Engineer: The target is a bacterial CHAP domain-containing protein, and the binder is a 74-residue minibinder.

Target sequence: MVATGPDALAWNSYDYKGVCPSPNGGKQIDDRWGMWECECTSYSADKLNERGVPFRWNYKSTNWGSAGHWLSAAKATGTPYGTYPRRGDVAWWSFGHVAYVDAVDSYGNVTISEYNWSWNRNFNTRTLKRGTSSYPNYFIRF

Starting binder: QKEPTKEEREEFIEQFGKLLKESEEFKELVESADWKNFTEEDFEKFYKLYVKEHPIPYDVFKKLMKLMVRRMNQ

This is the structural model for those sequences.
């Protein structure tokens, strides 16, 4: 599924589209998963729940909290992770960012969707080439 | 003087991530930092490593690094 920004009649499953404030602003409000609205963790949690993973901030009795902690939480819960992507993985960066893997090509390049990558509390998509410095450190497989 | 632009923010995030992958000294600094109690000394330590590869004024660096500190604490 390709995530698109809202126009007047087209909404995706992440229902904070169109309500997220301008970059560098806005009140920190918990979403229904216990993540801060319009942040990378909220978007990723929403995508996981959309495909049937019952993810919340305390998934499998462990604090997932901030994006930077998600790899440690994956280790603590036995949630698989690795360096090779599959569609539906959560891409993880050690500087505290997560994104959802929408597609993987035959070279291992990933197309991701995300919120707040550039601190703008808004939607973004990128295609990241395997082997470059922008490529995720790990992929967490729920 | 002014808020970082979208381009400056994206470039900073990219370069920060690159240093994390390519510099053991930078990785160790990131791993040992007290992100919740980030001090002026910490800003200076990070700047010293960052500016070697990506020269920018300290005041510009500090504005961008404050955003990263917030991210590390969210």
């Amino acid at each position: 599924m390709v995530a698109t920004g809202p126009d007047a009649l087209a909404w995706n499953s992440y229902d904070y589209k169109g309500v997220c404030p301008s970059p560098n602003g806005g009140k920190q409000i918990d979403d229904r998963w216990g993540m801060w609205e319009c942040e990378c963790t909220s978007y990723s949690a929403d995508k996981l729940n959309e495909r049937g993973v019952p993810f919340r901030w305390n998934y499998k009795s462990t604090n997932w909290g901030s994006a930077g902690h998600w790899l440690s939480a994956a280790k603590a819960t036995g949630t698989p992770y690795g360096t090779y992507p599959r569609r539906g993985d959560v891409a993880w960066w050690s500087f505290g960012h997560v994104a959802y893997v929408d597609a993987v090509d035959s070279y291992g390049n990933v197309t991701i969707s995300e919120y707040n990558w550039s601190w703008n509390r808004n939607f973004n998509t990128r295609t990241l080439k395997r082997g470059t410095s922008s490529y995720p450190n790990y992929f967490i497989r729920f | 003087q002014k808020e970082p632009t979208k381009e400056e923010r994206e470039e900073f995030i990219e370069q920060f991530g690159k240093l994390l992958k390519e510099s053991e000294e930078f990785k160790e600094l990131v791993e040992s930092a007290d992100w919740k109690n980030f001090t002026e000394e910490d800003f200076e330590k990070f700047y010293k490593l960052y500016v070697k590869e990506h020269p920018i004024p300290y005041d510009v660096f500090k504005k961008l690094m404050k955003l990263m500190v917030r991210r590390m604490n969210q």

Where is the site?

Analyst: Mostly on target loops, including Ser94 and Phe95, Asn116 to Asn120, and Gly131 to Ser133, plus Gly96 and His97 in a strand. The binder meets it with its first and fourth helices. All structures and outcomes here are computed, from comparisons of predicted interfaces, and none is measured.

Engineer: What would you expect from tyrosine in place of the binder's Lys21?

Analyst: Expect weaker binding. Lysine, in the first helix, hydrogen-bonds to the backbone of target Ser133 and Tyr135. Tyrosine still touches Ser133 but bonds to target Gly131 instead, and binder Glu14 loses contact with target Trp117. The exchange apparently doesn't pay, so the starting design stays.

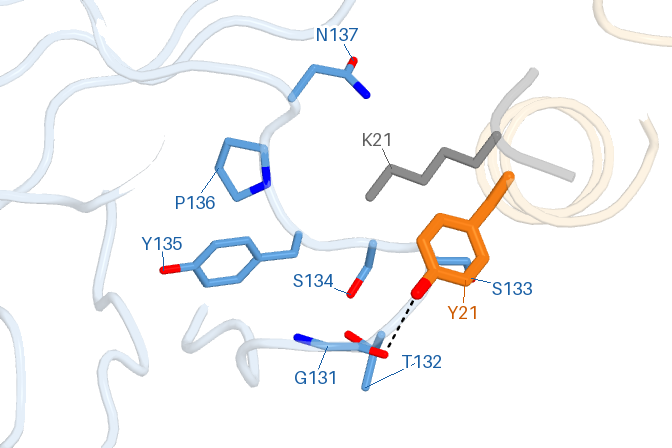
Tyrosine in place of Lys21 near target Gly131, Ser133 and Tyr135, with the old side chain gray, the new one orange and target residues blue. Dashes in these pictures mark polar contacts in a single prediction; the discussion ignores those that don't recur across predictions.

Engineer: How does predicted affinity change with glutamine in place of Lys6?

Analyst: It rises, making this the best design so far. The first-helix lysine has no lasting target contact, while glutamine just grazes target Ser118 and Asn120. A neutral amide may suit these polar residues, though such faint contact explains little.

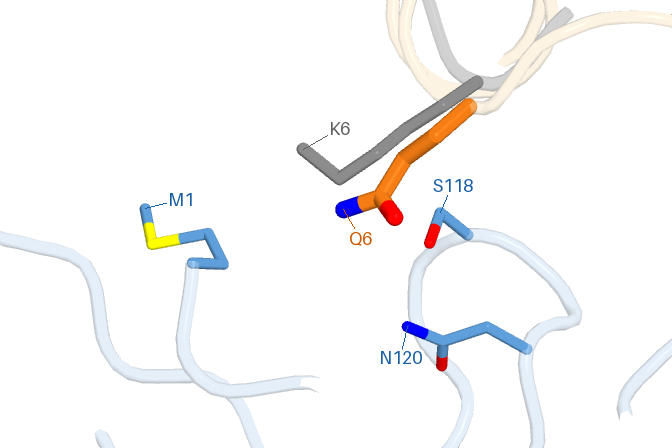
Glutamine in place of Lys6, with target Ser118 and Asn120.

Engineer: Keeping Gln6, how would you categorise phenylalanine in place of Leu67?

Analyst: Affinity-reducing, in the prediction, so leucine stays. Both side chains lie against target Trp119 from the fourth helix. The partner is unchanged, so I can only infer that a rigid ring fits less well.

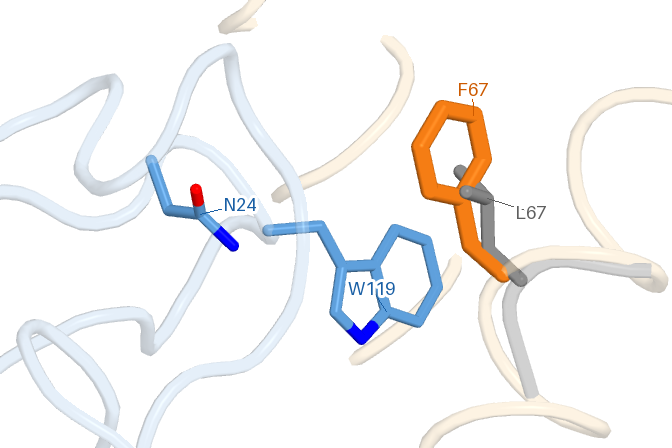
Phenylalanine in place of Leu67, with target Asn24 and Trp119.

Engineer: With Gln6 present, does tyrosine in place of Lys21 tighten or loosen binding?

Analyst: It loosens it, by the look of the model, and isn't kept. Tyrosine again trades lysine's backbone bonds for one to target Gly131, and rests against Thr132 and Ser133. Binder Arg71 gains contact with target Phe95, but binder Glu14 loses its salt bridge to target Arg126 and hydrogen bond to Ser134.

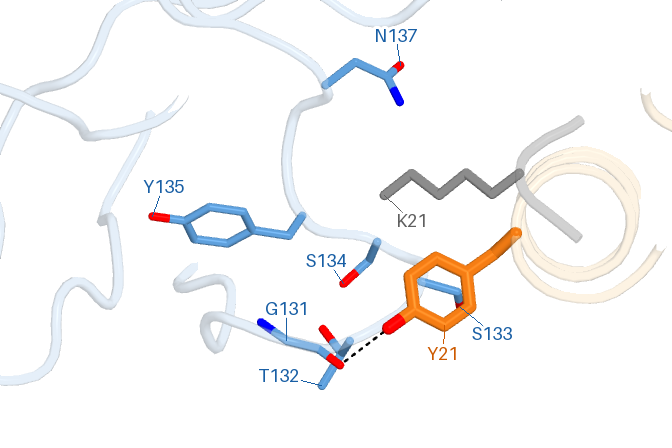
Tyrosine in place of Lys21, with target Gly131 through Tyr135.

Engineer: Should I prioritize a variant with glycine in place of Arg9, leucine in place of Lys21 and valine in place of Leu67?

Analyst: No, predicted binding falls sharply, and the binder can't be placed reliably. Previously, binder Arg9 and Leu67 both touch target Trp119, and Arg9 bonds to the backbone of target Ser118. Glycine and valine offer less surface, and leucine can't form lysine's hydrogen bonds. Any of these might be responsible.

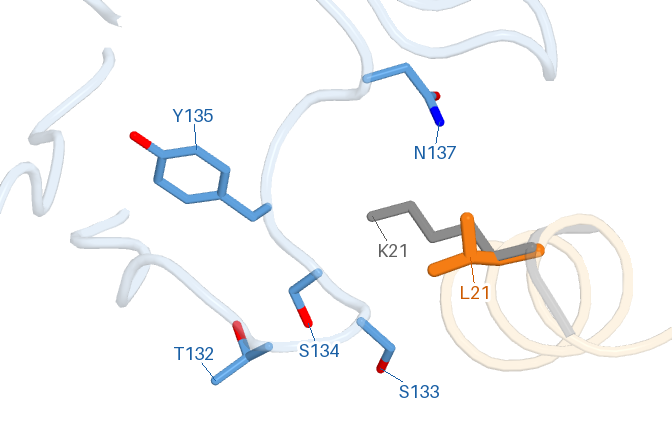
Leucine in place of Lys21, laid onto the earlier design's pose, near target Ser133 and Tyr135.

Engineer: Is it favourable to put leucine in place of Gln6, phenylalanine in place of Met68 and histidine in place of Arg70?

Analyst: No, it is predicted to be very unfavourable, with no trustworthy pose. Binder Met68 normally lies against target Trp119, Gln6 only skims the target, and Arg70 makes no regular contact. A ring might crowd the tryptophan, but the mutations can't be separated.

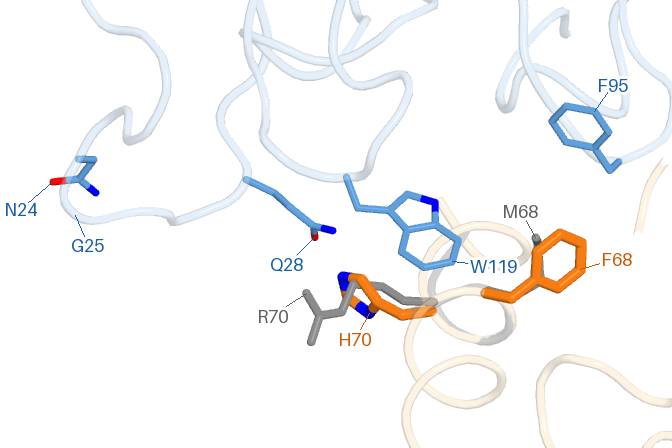
Phenylalanine in place of Met68 and histidine in place of Arg70, with target Asn24, Phe95 and Trp119.

Engineer: What should I expect from phenylalanine in place of Val30?

Analyst: Expect roughly unchanged binding. Valine, in the second helix, has no consistent target contact, whereas phenylalanine reaches target Phe95. Aromatic rings pair well, but this brings no clear gain, so valine stays.

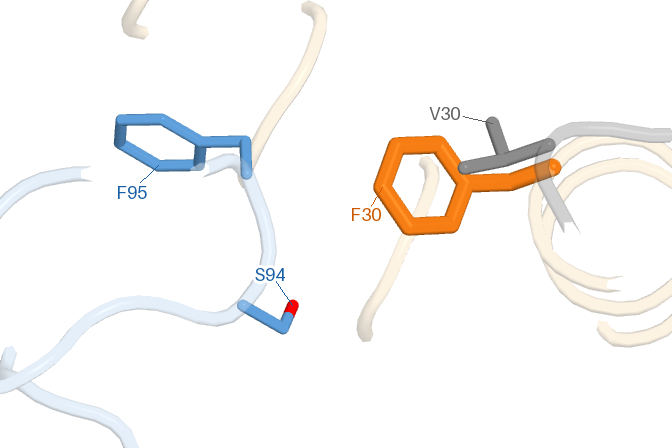
Phenylalanine in place of Val30, with target Ser94 and Phe95.

Engineer: What happens to predicted affinity with valine in place of Phe12, glycine in place of Glu14 and leucine in place of Lys21?

Analyst: It falls steeply, and the binder's position becomes uncertain. Beforehand, binder Phe12 touches target Trp119, while Glu14 meets target Trp117, Arg126 and Ser134. The variant removes a ring and both charges, and glycine can destabilise a helix, so no single cause stands out.

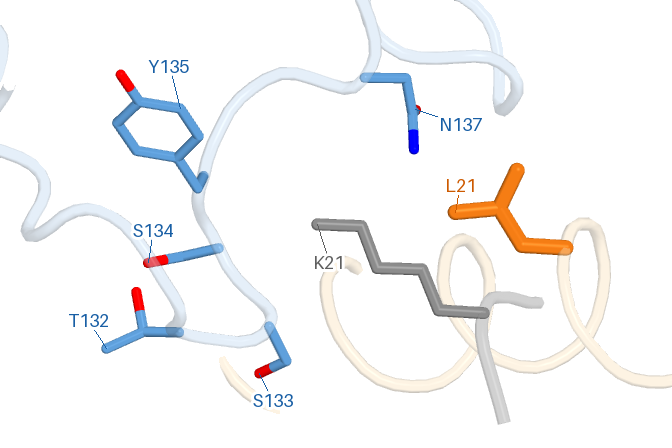
Leucine in place of Lys21, with target Thr132 through Tyr135.

Engineer: How would you classify serine in place of Glu10, tyrosine in place of Lys21 and phenylalanine in place of Val30 together?

Analyst: As affinity-enhancing in the model, and all three carry forward. Glutamate lies against target Trp117 and Ser118, while serine only brushes Ser118. Tyrosine bonds to target Gly131 as before, and phenylalanine meets target Ser94 and Phe95. Binder Gln6 settles against target Asn120, and binder Arg9 switches its backbone partner from target Ser118 to Trp119, though binder Glu14 loses its polar bonds.

Neither ring helps alone, so perhaps the smaller serine lets the helix shift to suit them. Serine is never tested alone, so the credit belongs to the combination.

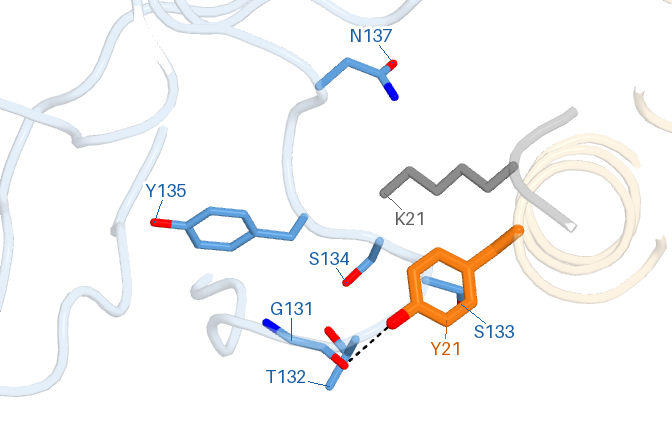
Tyrosine in place of Lys21, near target Gly131, Thr132 and Ser133.

Engineer: On that design, is binding tightened or loosened by histidine in place of Gln6, glycine in place of Ser10 and phenylalanine in place of Leu67?

Analyst: Greatly loosened, the prediction suggests, with no dependable placement. The original residues meet target Asn120, Ser118 and Trp119 respectively, so the mutations all disturb one loop. Phenylalanine at binder position 67 is unfavourable alone earlier, but the others may contribute.

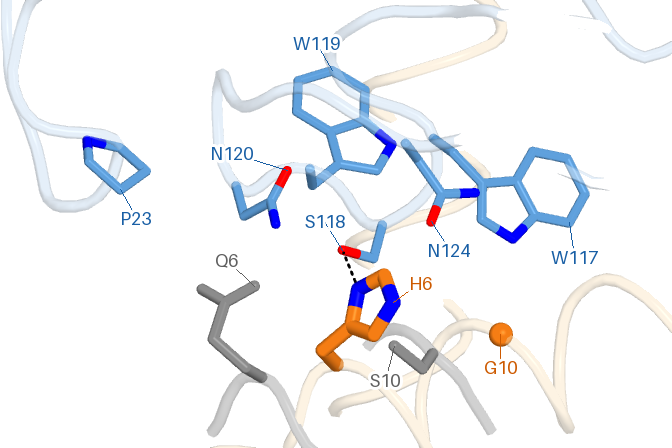
Histidine in place of Gln6 and glycine in place of Ser10, with target Trp117 through Asn120.

Engineer: Does aspartate in place of Glu14, with histidine in place of Phe16 and tyrosine in place of Leu67, deserve priority?

Analyst: No, predicted binding drops a long way, and no convincing complex emerges. The original residues touch target Trp117, Phe95 (lightly) and Trp119 respectively. Shorter or more polar replacements may suit these aromatic partners poorly, though their individual effects are unresolved.

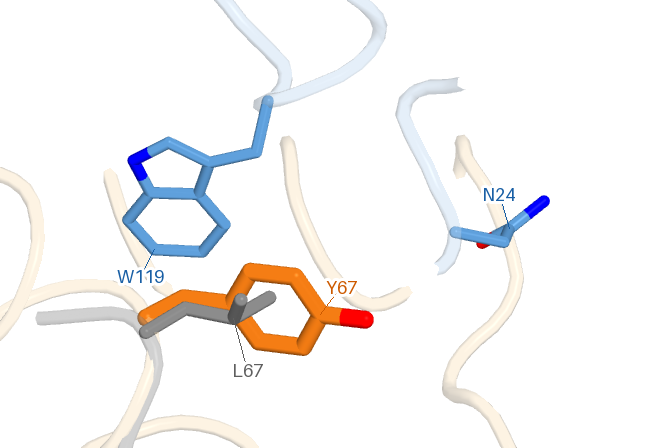
Tyrosine in place of Leu67, with target Asn24 and Trp119.

Engineer: Is arginine in place of Met68 a favourable change?

Analyst: No, it is strongly unfavourable in the prediction, leaving the pose in doubt. This fourth-helix methionine nestles against target Phe95 and Trp119. Arginine probably forces a charge into a space suited to a flexible, nonpolar chain.

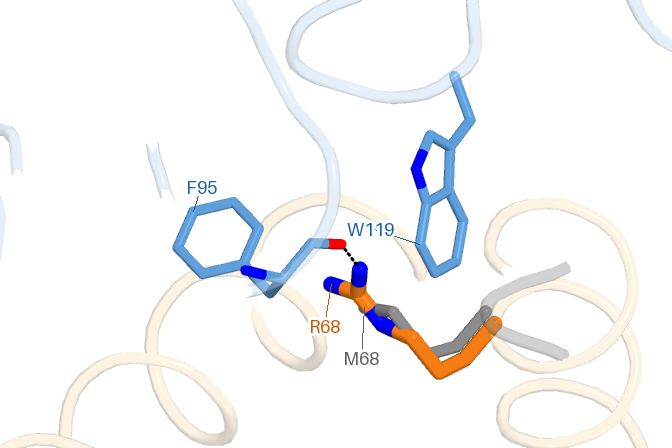
Arginine in place of Met68, with target Phe95 and Trp119.

Engineer: What would you expect with aspartate in place of Glu53?

Analyst: Expect stronger binding, and this becomes the best design so far. The mutation shortens a third-helix side chain while keeping its charge. Neither residue keeps contact with the target, so the contacts don't explain the gain.

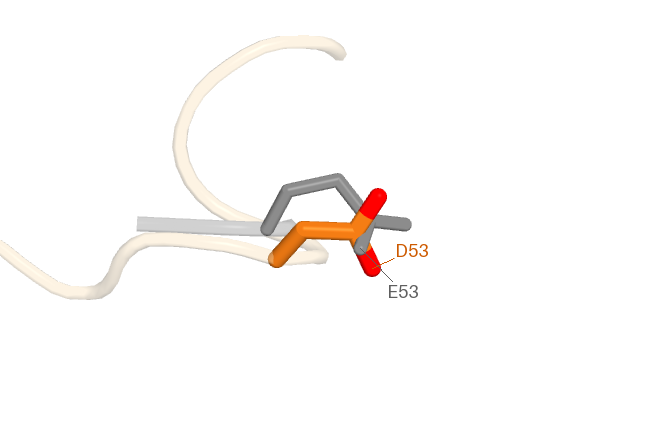
Aspartate in place of Glu53, with no target residue close enough to be drawn.

Engineer: With Asp53 kept, describe predicted affinity with aspartate in place of Lys18, phenylalanine in place of Leu20 and glutamate in place of Arg71.

Analyst: It falls heavily, and the model can't settle on a pose. Binder Lys18 ordinarily touches target Ser133, and Leu20 touches target Phe95. Binder Arg71 lies against target Gly96 and Trp119 and bonds to the backbone of Asn116 and Trp117. Glutamate can't donate such bonds, making it a plausible but unproven culprit.

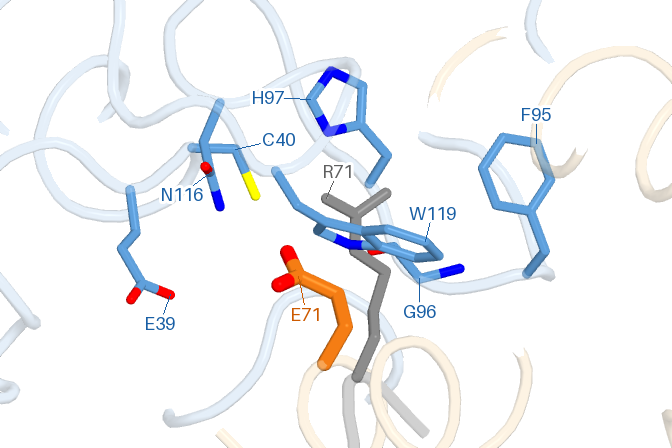
Glutamate in place of Arg71, with target Glu39, Gly96, Asn116 and Trp119.

Engineer: Which category fits glutamate in place of Lys2, glutamate in place of Ser10 and lysine in place of Tyr21?

Analyst: Strongly affinity-reducing, as modelled. Binder position 2 makes no stable contact either way. Glu10 regains target Trp117, and Lys21 gives up target Gly131 for its old backbone bonds. However, binder Glu3, Gln6 and Arg9 lose contacts with target Asn24, Asn120 and Pro23 respectively. That suggests Ser10 and Tyr21 help seat the helix, though Glu2 may also matter.

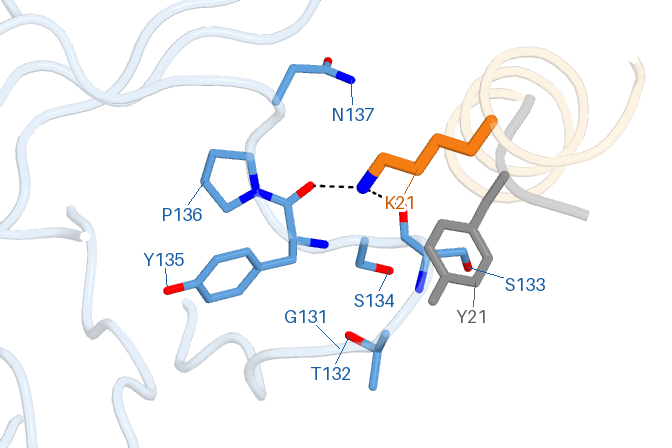
Lysine in place of Tyr21, with target Gly131, Ser133 and Tyr135.

Engineer: Does serine in place of Leu67 tighten or loosen binding?

Analyst: The prediction has it much looser. Serine still touches target Trp119, but presumably covers the ring less well. Binder Gln6 gains a hydrogen bond to target Ser118, while binder Arg9 loses its bond to target Pro23.

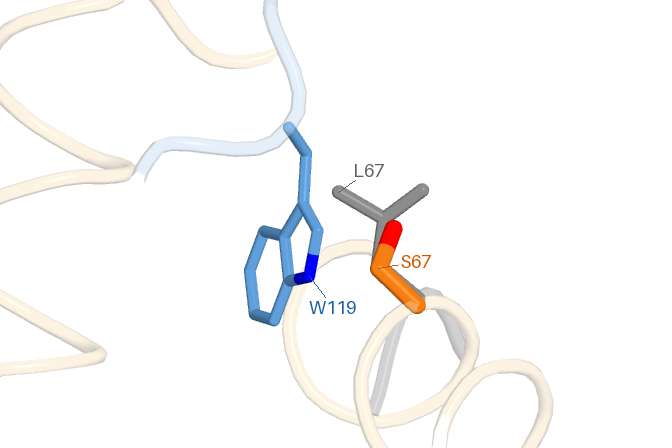
Serine in place of Leu67, with target Trp119.

Engineer: Should I prioritize tryptophan in place of Phe12?

Analyst: No, predicted binding is far weaker. Either ring meets target Trp119 from the first helix. Again binder Gln6 gains a bond to target Ser118 and binder Arg9 loses its bond to target Pro23, hinting that the larger ring nudges the helix.

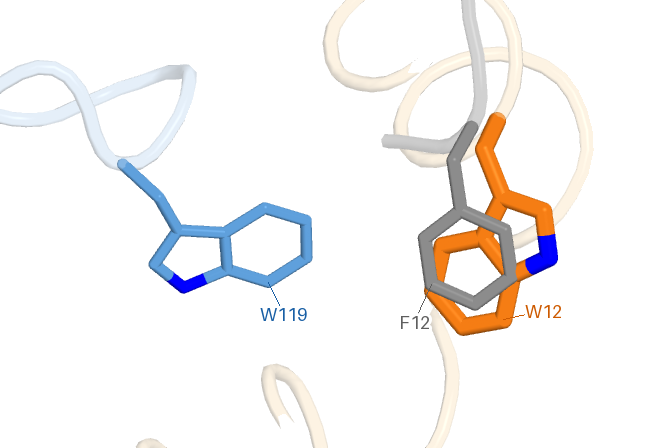
Tryptophan in place of Phe12, with target Trp119.

Engineer: Would arginine in place of Phe30 be favourable?

Analyst: No, the model finds it highly unfavourable and gives no credible pose. Phenylalanine rests against target Ser94 and Phe95. Since valine serves about as well in an earlier design, the harm may come from the charge more than the missing ring.

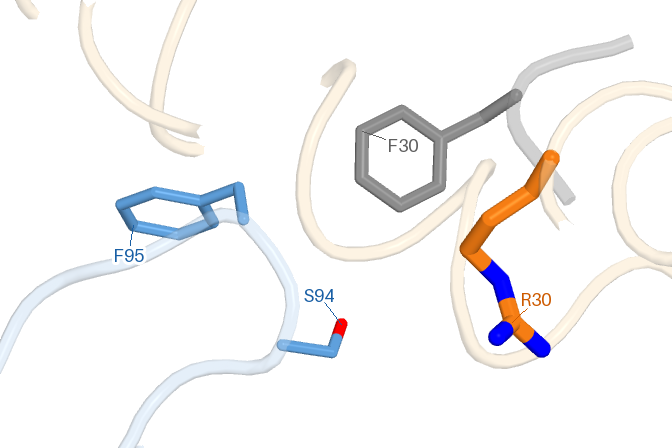
Arginine in place of Phe30, with target Ser94 and Phe95.

Engineer: What do you expect from tyrosine in place of Leu67 alone?

Analyst: Expect much weaker binding. Tyrosine keeps leucine's contact with target Trp119, and binder Gln6 gains a bond to target Ser118, so the contacts don't explain the drop. With phenylalanine and serine also worse, this position seems to need leucine's size and nonpolar shape.

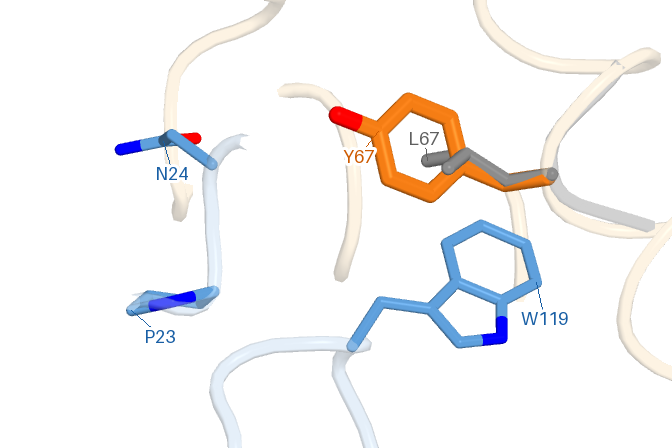
Tyrosine in place of Leu67, with target Pro23, Asn24 and Trp119.

Engineer: Which design is best overall?

Analyst: The one carrying Gln6, Ser10, Tyr21, Phe30 and Asp53. Its interface is confidently modelled, and it is predicted to bind far better than the start.

Final binder: QKEPTQEERSEFIEQFGKLLYESEEFKELFESADWKNFTEEDFEKFYKLYVKDHPIPYDVFKKLMKLMVRRMNQ

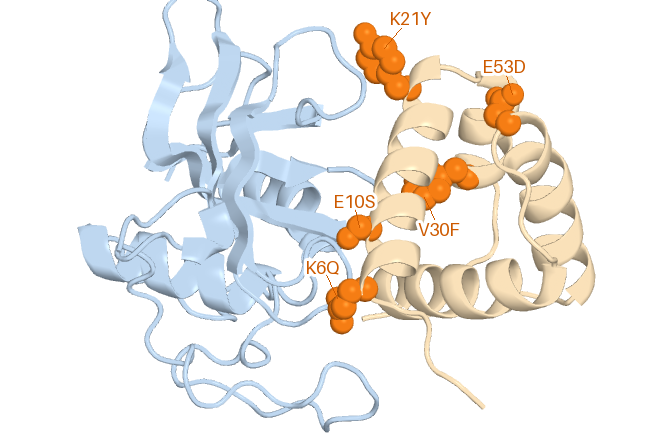
The whole final complex, with the target pale blue, the binder pale orange and side chains that differ from the start as orange spheres.

Engineer: So what does this target want from a binder?

Analyst: The predictions favor well-fitted, mostly nonpolar side chains around its aromatic residues. Binder Phe12, Ile13, Leu67 and Met68 surround target Trp119, while binder Ile13, Leu20, Phe30, Met68 and Met72 cover target Phe95.

They also favor hydrogen-bond donors facing the target's backbone: binder Arg9 for Pro23 and Trp119, and binder Arg71 for Asn116 and Trp117. Neutral Gln6 suits the edge by target Asn120. Binder Tyr21, bonding to target Gly131, is favored only alongside small Ser10 and aromatic Phe30, and Asp53 helps for no visible reason.

The predictions argue against larger rings at binder positions 12 and 67, serine at 67, and arginine at 30 or 68. Around target Trp119, keeping a contact is not enough, and the shape of the side chain appears to matter.